# Side-chain edits to a minibinder against a bacterial transcriptional regulator

The starting design is an 80-residue minibinder that lies against a transcriptional regulator from the Terrabacteria group, possibly a single domain of the full protein.

Target sequence: MRMAQTRTRELGPAARPVAVAEDLDDASAPKASGRVELPRHIRWSGPPLTYDLSDRADRARVYEQVLREGTEDDVRFYVDADQLRELWDELVLPPAVRRAWADWLGRHRREM

Starting binder sequence: PTFYLTKKQVERILSNERDIGDFVKVRIEESDDDDPDSLIEVDLYFYEEMTPKAAKRITDVFVYFLNHPEVNSFQDVLLQ

The binder's second strand pairs with a strand near the target's N-terminus, with V26, I28 and E30 hydrogen-bonding to the backbone of target L11, R9 and R7. Binder F23, A54 and I58 gather around target V92, while E49 forms a salt bridge with target R99. The binder's third helix lies against target R43, W44, S45 and Q65.

All structures and changes in binding described here come from computational prediction, not laboratory measurement. Each trial edits the best design so far, called the parent. Residues belong to the binder unless marked as the target's.

## 1. Q75→K and Q80→N

In the third helix, Q75 rests against target R43 and W44 and hydrogen-bonds to the backbone of target W44 and S45. The terminal Q80 only grazes target L49 and R61. Together, the edits are predicted to impair binding, and neither is kept.

K75 makes only glancing contact with target S45 and R68, while N80 hydrogen-bonds to target R43. A positive charge near these arginines may be unfavorable, although the effects of the edits cannot be separated.

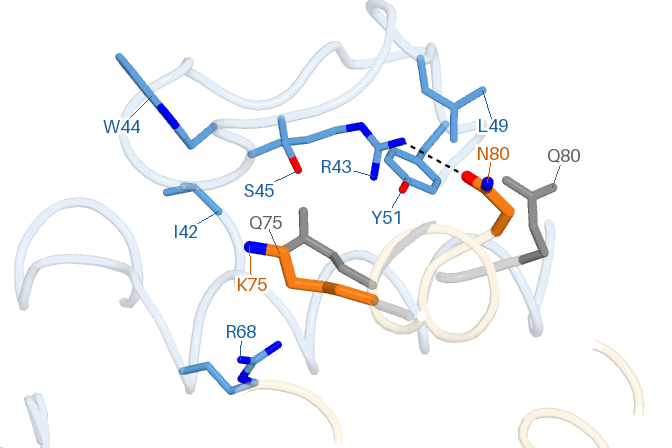
Q75→K and Q80→N near target R43, W44, S45 and R68, with old side chains in gray, new ones in orange and target residues in blue. Throughout, dashed lines are the polar contacts of just the one model drawn; the text goes by what most predictions agree on, which may be fewer bonds.

## 2. E29→D

E29, in the pairing strand, lies against target T8 and hydrogen-bonds to it. With aspartate here, predicted binding is unchanged, and the parent stays. The shorter acid keeps the hydrogen bond but loses the packing, which apparently contributes little.

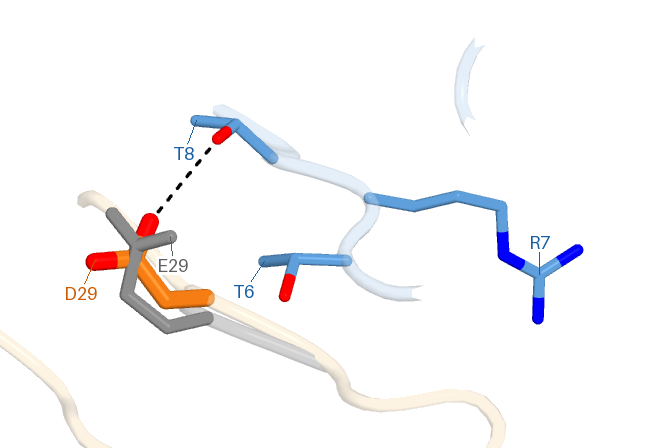
E29→D beside target T6, R7 and T8.

## 3. K25→R

K25, at the start of the same strand, forms a salt bridge with target E10. Arginine is expected neither to help nor to hurt and is not adopted. It preserves the charge but loses the bridge and only brushes target L11 and G12, suggesting that this ion pair is dispensable.

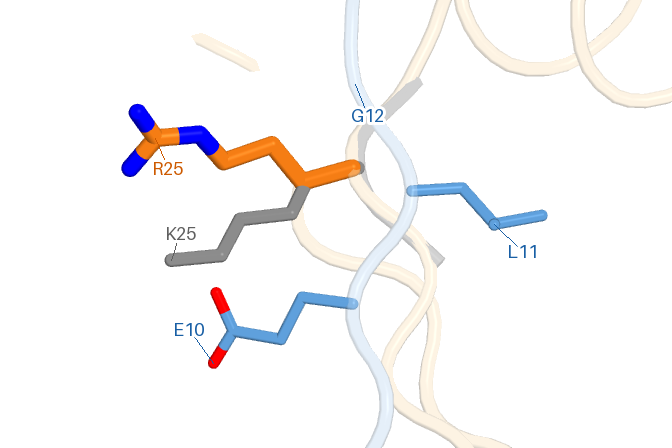
K25→R beside target E10, L11 and G12.

## 4. Q75→L

Leucine replaces the glutamine that contacts target R43, W44 and S45. The edit is predicted to boost binding, and this design becomes the parent.

L75 gives up those contacts and lies just within reach of target R68. Elsewhere, E17 gains a salt bridge with target R9 and E49 engages target R98, but both changes also appear in trial 1, so the contacts do not readily explain the gain. Leucine may help by stabilizing the helix without bringing a positive charge toward the target's arginines.

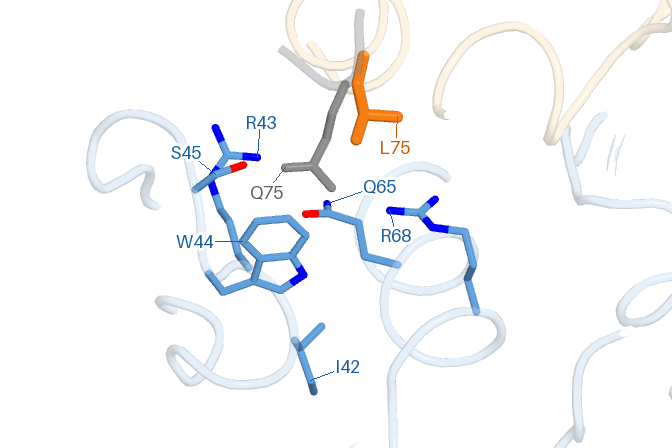
Q75→L near target R43, W44, S45 and R68.

## 5. E49→Q

Loop residue E49 packs against target R98 and R99, with a backbone hydrogen bond to the former and a salt bridge to the latter. The glutamine variant is less likely to bind, by the model, and is dropped.

Q49 retains the backbone bond but loses the packing and the bridge. Nearby, K53 loses its salt bridge with target D89. Because glutamine is nearly the same size as glutamate, the negative charge is probably what matters.

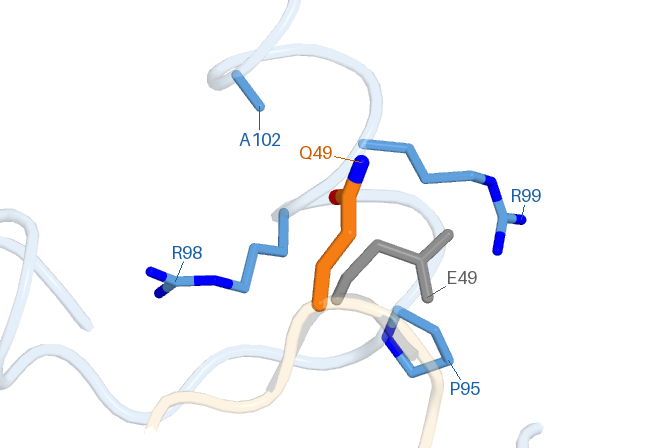
E49→Q beside target P95, R98 and R99.

## 6. A54→Y and L79→F

A54, in the second helix, touches target V92. L79, in the third, rests on target Q65 and makes a backbone hydrogen bond with target Y51. The pair of aromatic replacements is expected to hurt, so the parent is retained.

Y54 reaches target L93 as well as V92, and F79 keeps the leucine's contacts. D19, D22 and R57 gain salt bridges, but T51 and K53 lose their contacts with target D89, and E49 stops packing against target R98. The added bulk may shift the binder away from that edge, though either ring could be responsible.

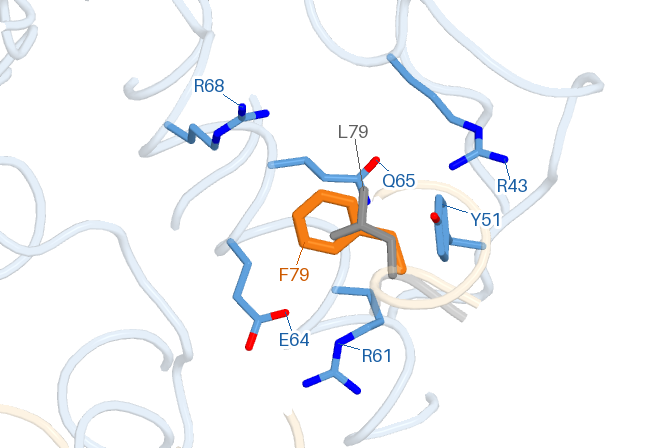
L79→F near target Y51, R61, Q65 and R68.

## 7. A54→V and R57→W

A54 and R57 both contact target V92 from the second helix, and R57 also lies against the like-charged target R61. The combination is predicted to diminish binding sharply and is rejected.

The variant has no reliably modelled placement on the target, so its contacts cannot be interpreted. Crowding around target V92 is plausible, as a larger residue at position 54 also features in trial 6. However, neither trial isolates that position, and the bulky tryptophan could be the cause here.

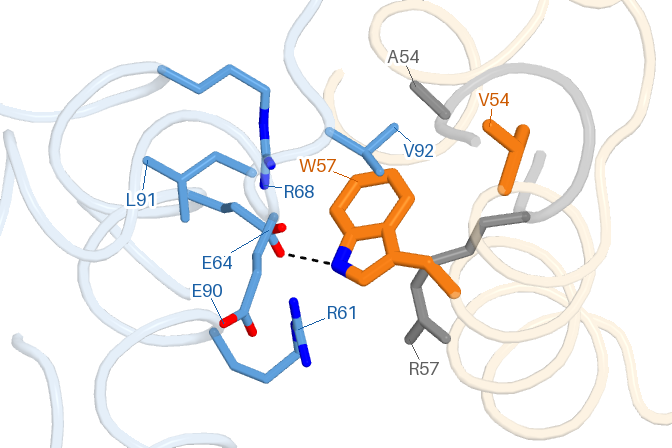
A54→V and R57→W near target R61, E64 and V92.

## 8. E17→Y and E30→D

E17, in the first helix, forms a salt bridge with target R9 and touches target L11. E30 pairs with target R7 through both its backbone and a salt bridge. Predicted binding is greatly reduced, and both edits are discarded.

The model cannot dock this variant with confidence, leaving the cause uncertain. Tyrosine removes the charge facing target R9, while aspartate is poorly suited to strands and may weaken the pairing. Either effect, or both, could be involved.

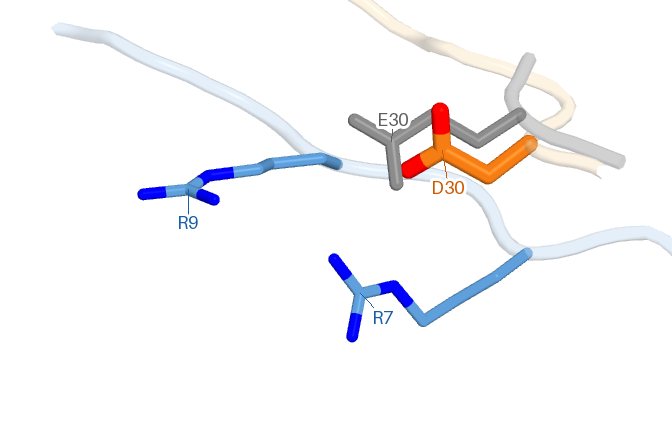
E30→D beside target R7 and R9, with the variant superimposed on the parent's pose.

## 9. L79→N

Asparagine replaces the leucine that sits on target Q65 and bonds through its backbone to target Y51. This edit is predicted to improve binding and is carried forward in the new parent.

N79 preserves those contacts and adds hydrogen bonds to target Q65 and R68. D76 also regains a hydrogen bond to target S45. A small, neutral amide probably suits this polar site because it offers hydrogen-bonding groups that leucine and phenylalanine side chains lack.

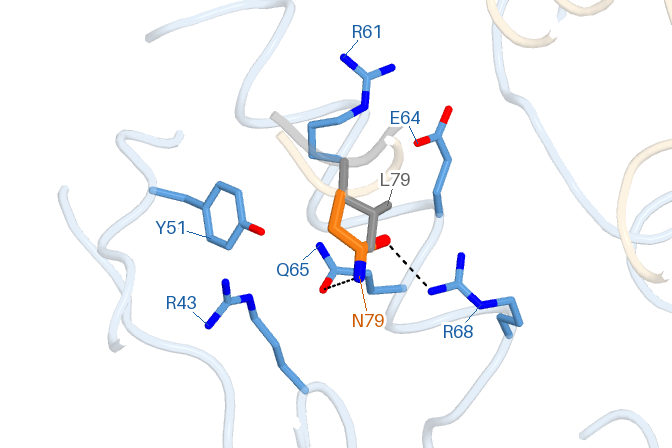
L79→N near target Y51, Q65 and R68.

## 10. F23→L

F23, in the first helix, nestles against target R68, V92, L93 and P94. Leucine leaves predicted binding about the same, and the parent keeps its phenylalanine. L23 loses touch with target R68 but still covers the other residues, so this nonpolar patch appears not to require an aromatic ring.

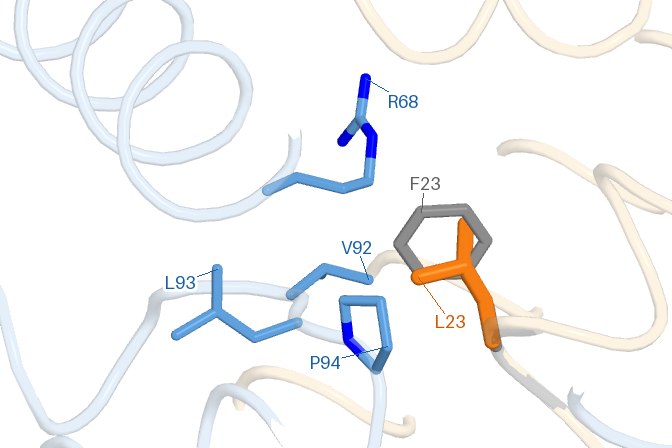
F23→L against target R68, V92, L93 and P94.

## 11. V24→L

V24, in the loop before the pairing strand, has only marginal contact with target L11. The edit has no clear effect on predicted binding and is set aside. L24 merely skims target L11 and G12, so its extra carbon seems to find little to bury against.

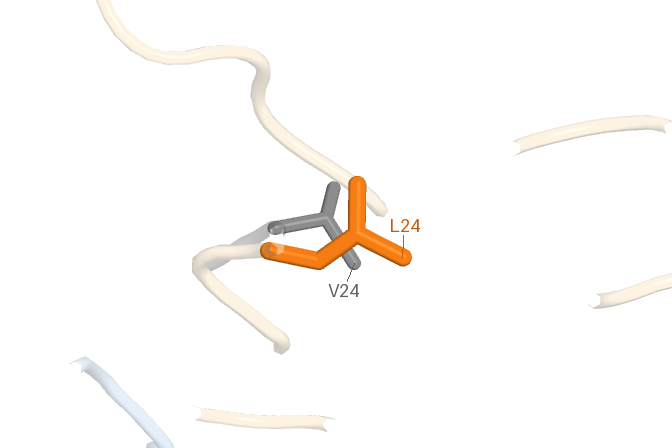
V24→L, with no target residue close enough to be drawn.

## 12. S31→P

S31, at the end of the pairing strand, hydrogen-bonds to the backbone of target Q5. The proline variant is about as likely to bind as the parent, by the model, and is not retained.

P31 makes no persistent target contact, and hydrogen bonds from E29 to target T8 and from D32 to target Q5 also disappear. Proline often disrupts strands, but this position may be far enough from the central pairing to accommodate it.

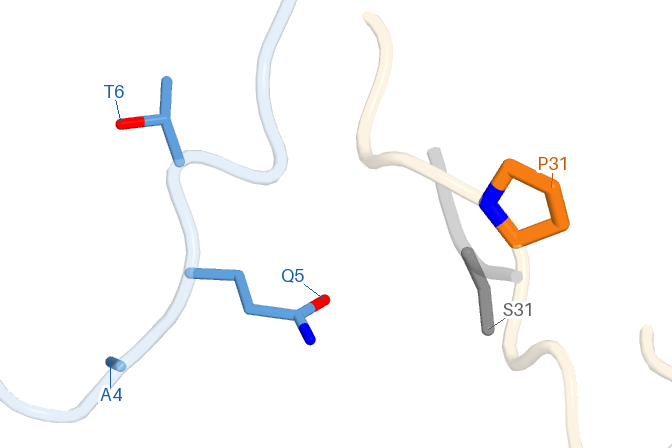
S31→P near target A4, Q5 and T6.

## 13. K25→N and D37→R

K25 forms a salt bridge with target E10, whereas loop residue D37 has no lasting target contact. The combined edits leave predicted binding essentially unchanged, and the parent stands.

N25 trades the bridge for a hydrogen bond to the backbone of target L11, and R37 also fails to engage the target. As in trial 3, the bridge from position 25 appears expendable.

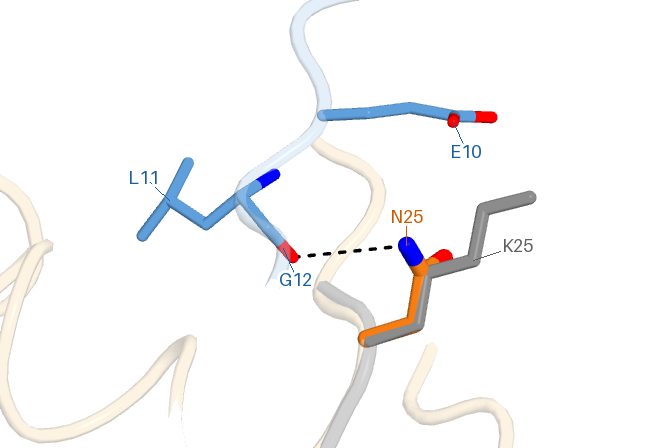
K25→N beside target E10, L11 and G12.

## 14. E29→L

Leucine replaces the glutamate that packs and hydrogen-bonds against target T8. The edit is expected to make little difference and is not kept. L29 cannot form the side-chain hydrogen bond and only grazes target T6, R7 and T8, suggesting that the bond adds little.

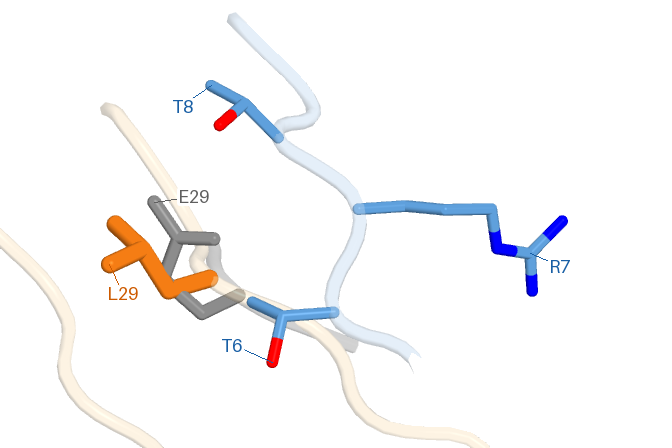
E29→L beside target T6, R7 and T8.

## 15. E29→I

The same glutamate facing target T8 becomes isoleucine, which is branched at its β-carbon. Predicted binding holds steady, as does the parent. I29 sits loosely by target R7 and T8, and isoleucine's general preference for strands brings no evident benefit.

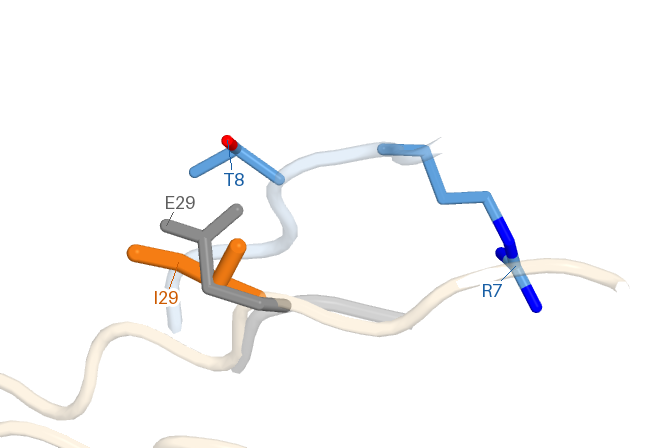
E29→I beside target R7 and T8.

## 16. E29→D

Aspartate again replaces the glutamate contacting target T8, now in a parent carrying L75 and N79. Predicted binding is unchanged, and E29 stays. D29 keeps the hydrogen bond without the packing, as in trial 2. Position 29 thus seems to accept both acidic and aliphatic side chains.

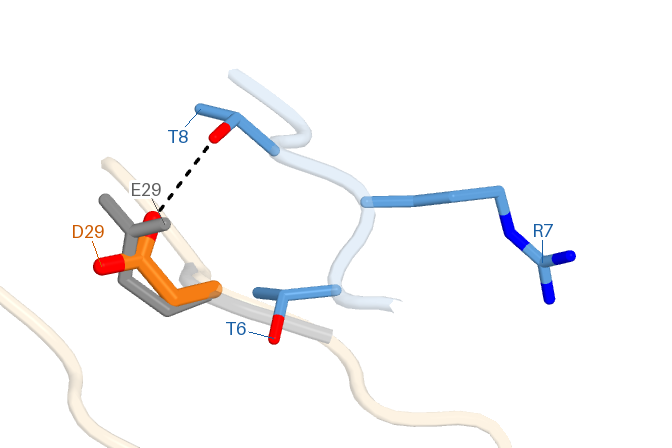
E29→D beside target T6, R7 and T8.

## 17. N79→K

N79 hydrogen-bonds to target Q65 and R68, packs against the former and makes a backbone bond with target Y51. Lysine is predicted to impair binding, so asparagine remains.

K79 keeps the backbone bond and the packing, but loses the other hydrogen bonds and brings a positive charge close to target R43 and R68. Lost bonding and repulsion together probably explain the decline.

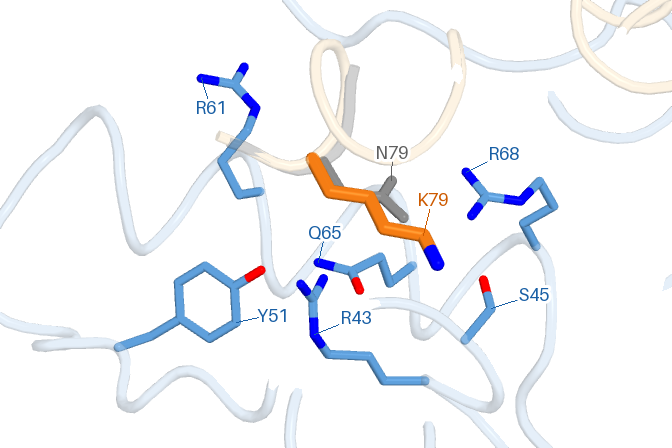
N79→K among target R43, Y51, Q65 and R68.

## 18. K25→N and E30→L

K25 forms a salt bridge with target E10. In this parent, E30 pairs with the backbone of target R7 and both packs against and forms a salt bridge with target R9. The pair of edits is expected to help, and both are kept.

N25 lightly touches target L11, G12 and P13. L30 loses the bridge but preserves the backbone pairing and the packing against target R9. Farther away, Y47 leaves target P13, hydrogen-bonds to the backbone of target L93 and settles against target P94 and R98, while D22 loses its links to target A14 and R16.

The neutral result with K25→N in trial 13 points toward E30→L, although that edit is never tested alone. Leucine may support the strand better than glutamate or aspartate while covering the aliphatic part of the arginine. The repositioning of Y47 may also contribute.

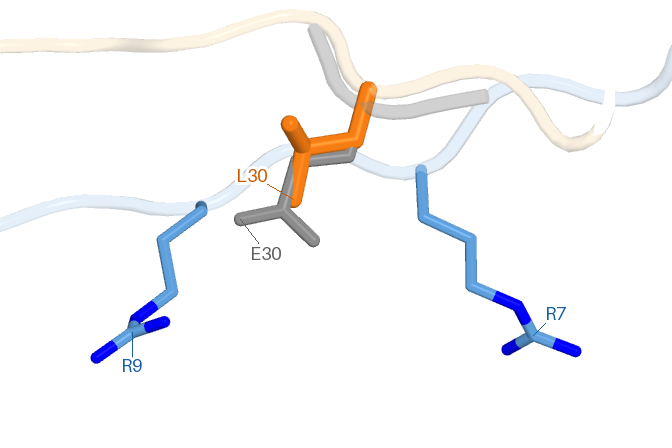
E30→L beside target R7 and R9.

## Final design and target preferences

The best design is that of trial 18, which carries K25→N, E30→L, Q75→L and L79→N. Its predicted binding is far better than that of the starting design, and its interface is modelled with confidence.

Final binder sequence: PTFYLTKKQVERILSNERDIGDFVNVRIELSDDDDPDSLIEVDLYFYEEMTPKAAKRITDVFVYFLNHPEVNSFLDVLNQ

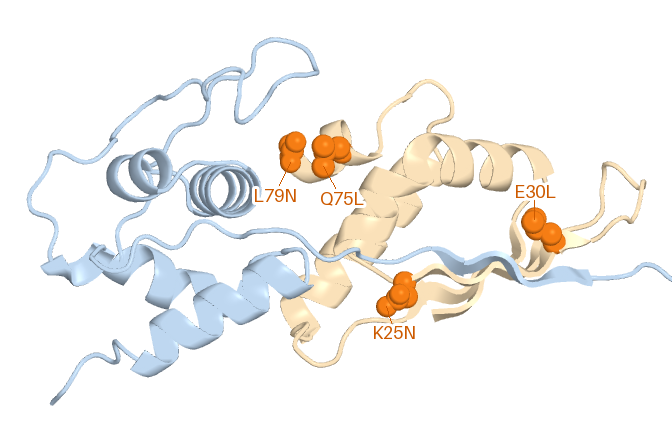
The final complex, with the target in pale blue, the binder in pale orange and the side chains that differ from the start as orange spheres.

The predictions favor a binder that pairs its backbone with target R7, R9 and L11 through positions 30, 28 and 26. Leucine fits at position 30, with E17 supplying a negative charge beside target R9. Positions 25 and 29 tolerate varied side chains, and the edits tried at 24 and 31 make little difference.

The nonpolar patch from target V92 to P95 is covered by F23, Y47, A54 and I58, with leucine also acceptable at position 23. Around the target's arginines, the favored residues are an acid at 49 facing target R99, a small neutral amide at 79 bonding to target Q65 and R68, and leucine at 75.

The predictions argue against neutralizing E49 or placing lysine at 79. On the less certain evidence of paired edits, they also discourage lysine at 75, added bulk at 54, 57 or 79, and combining tyrosine at 17 with aspartate at 30.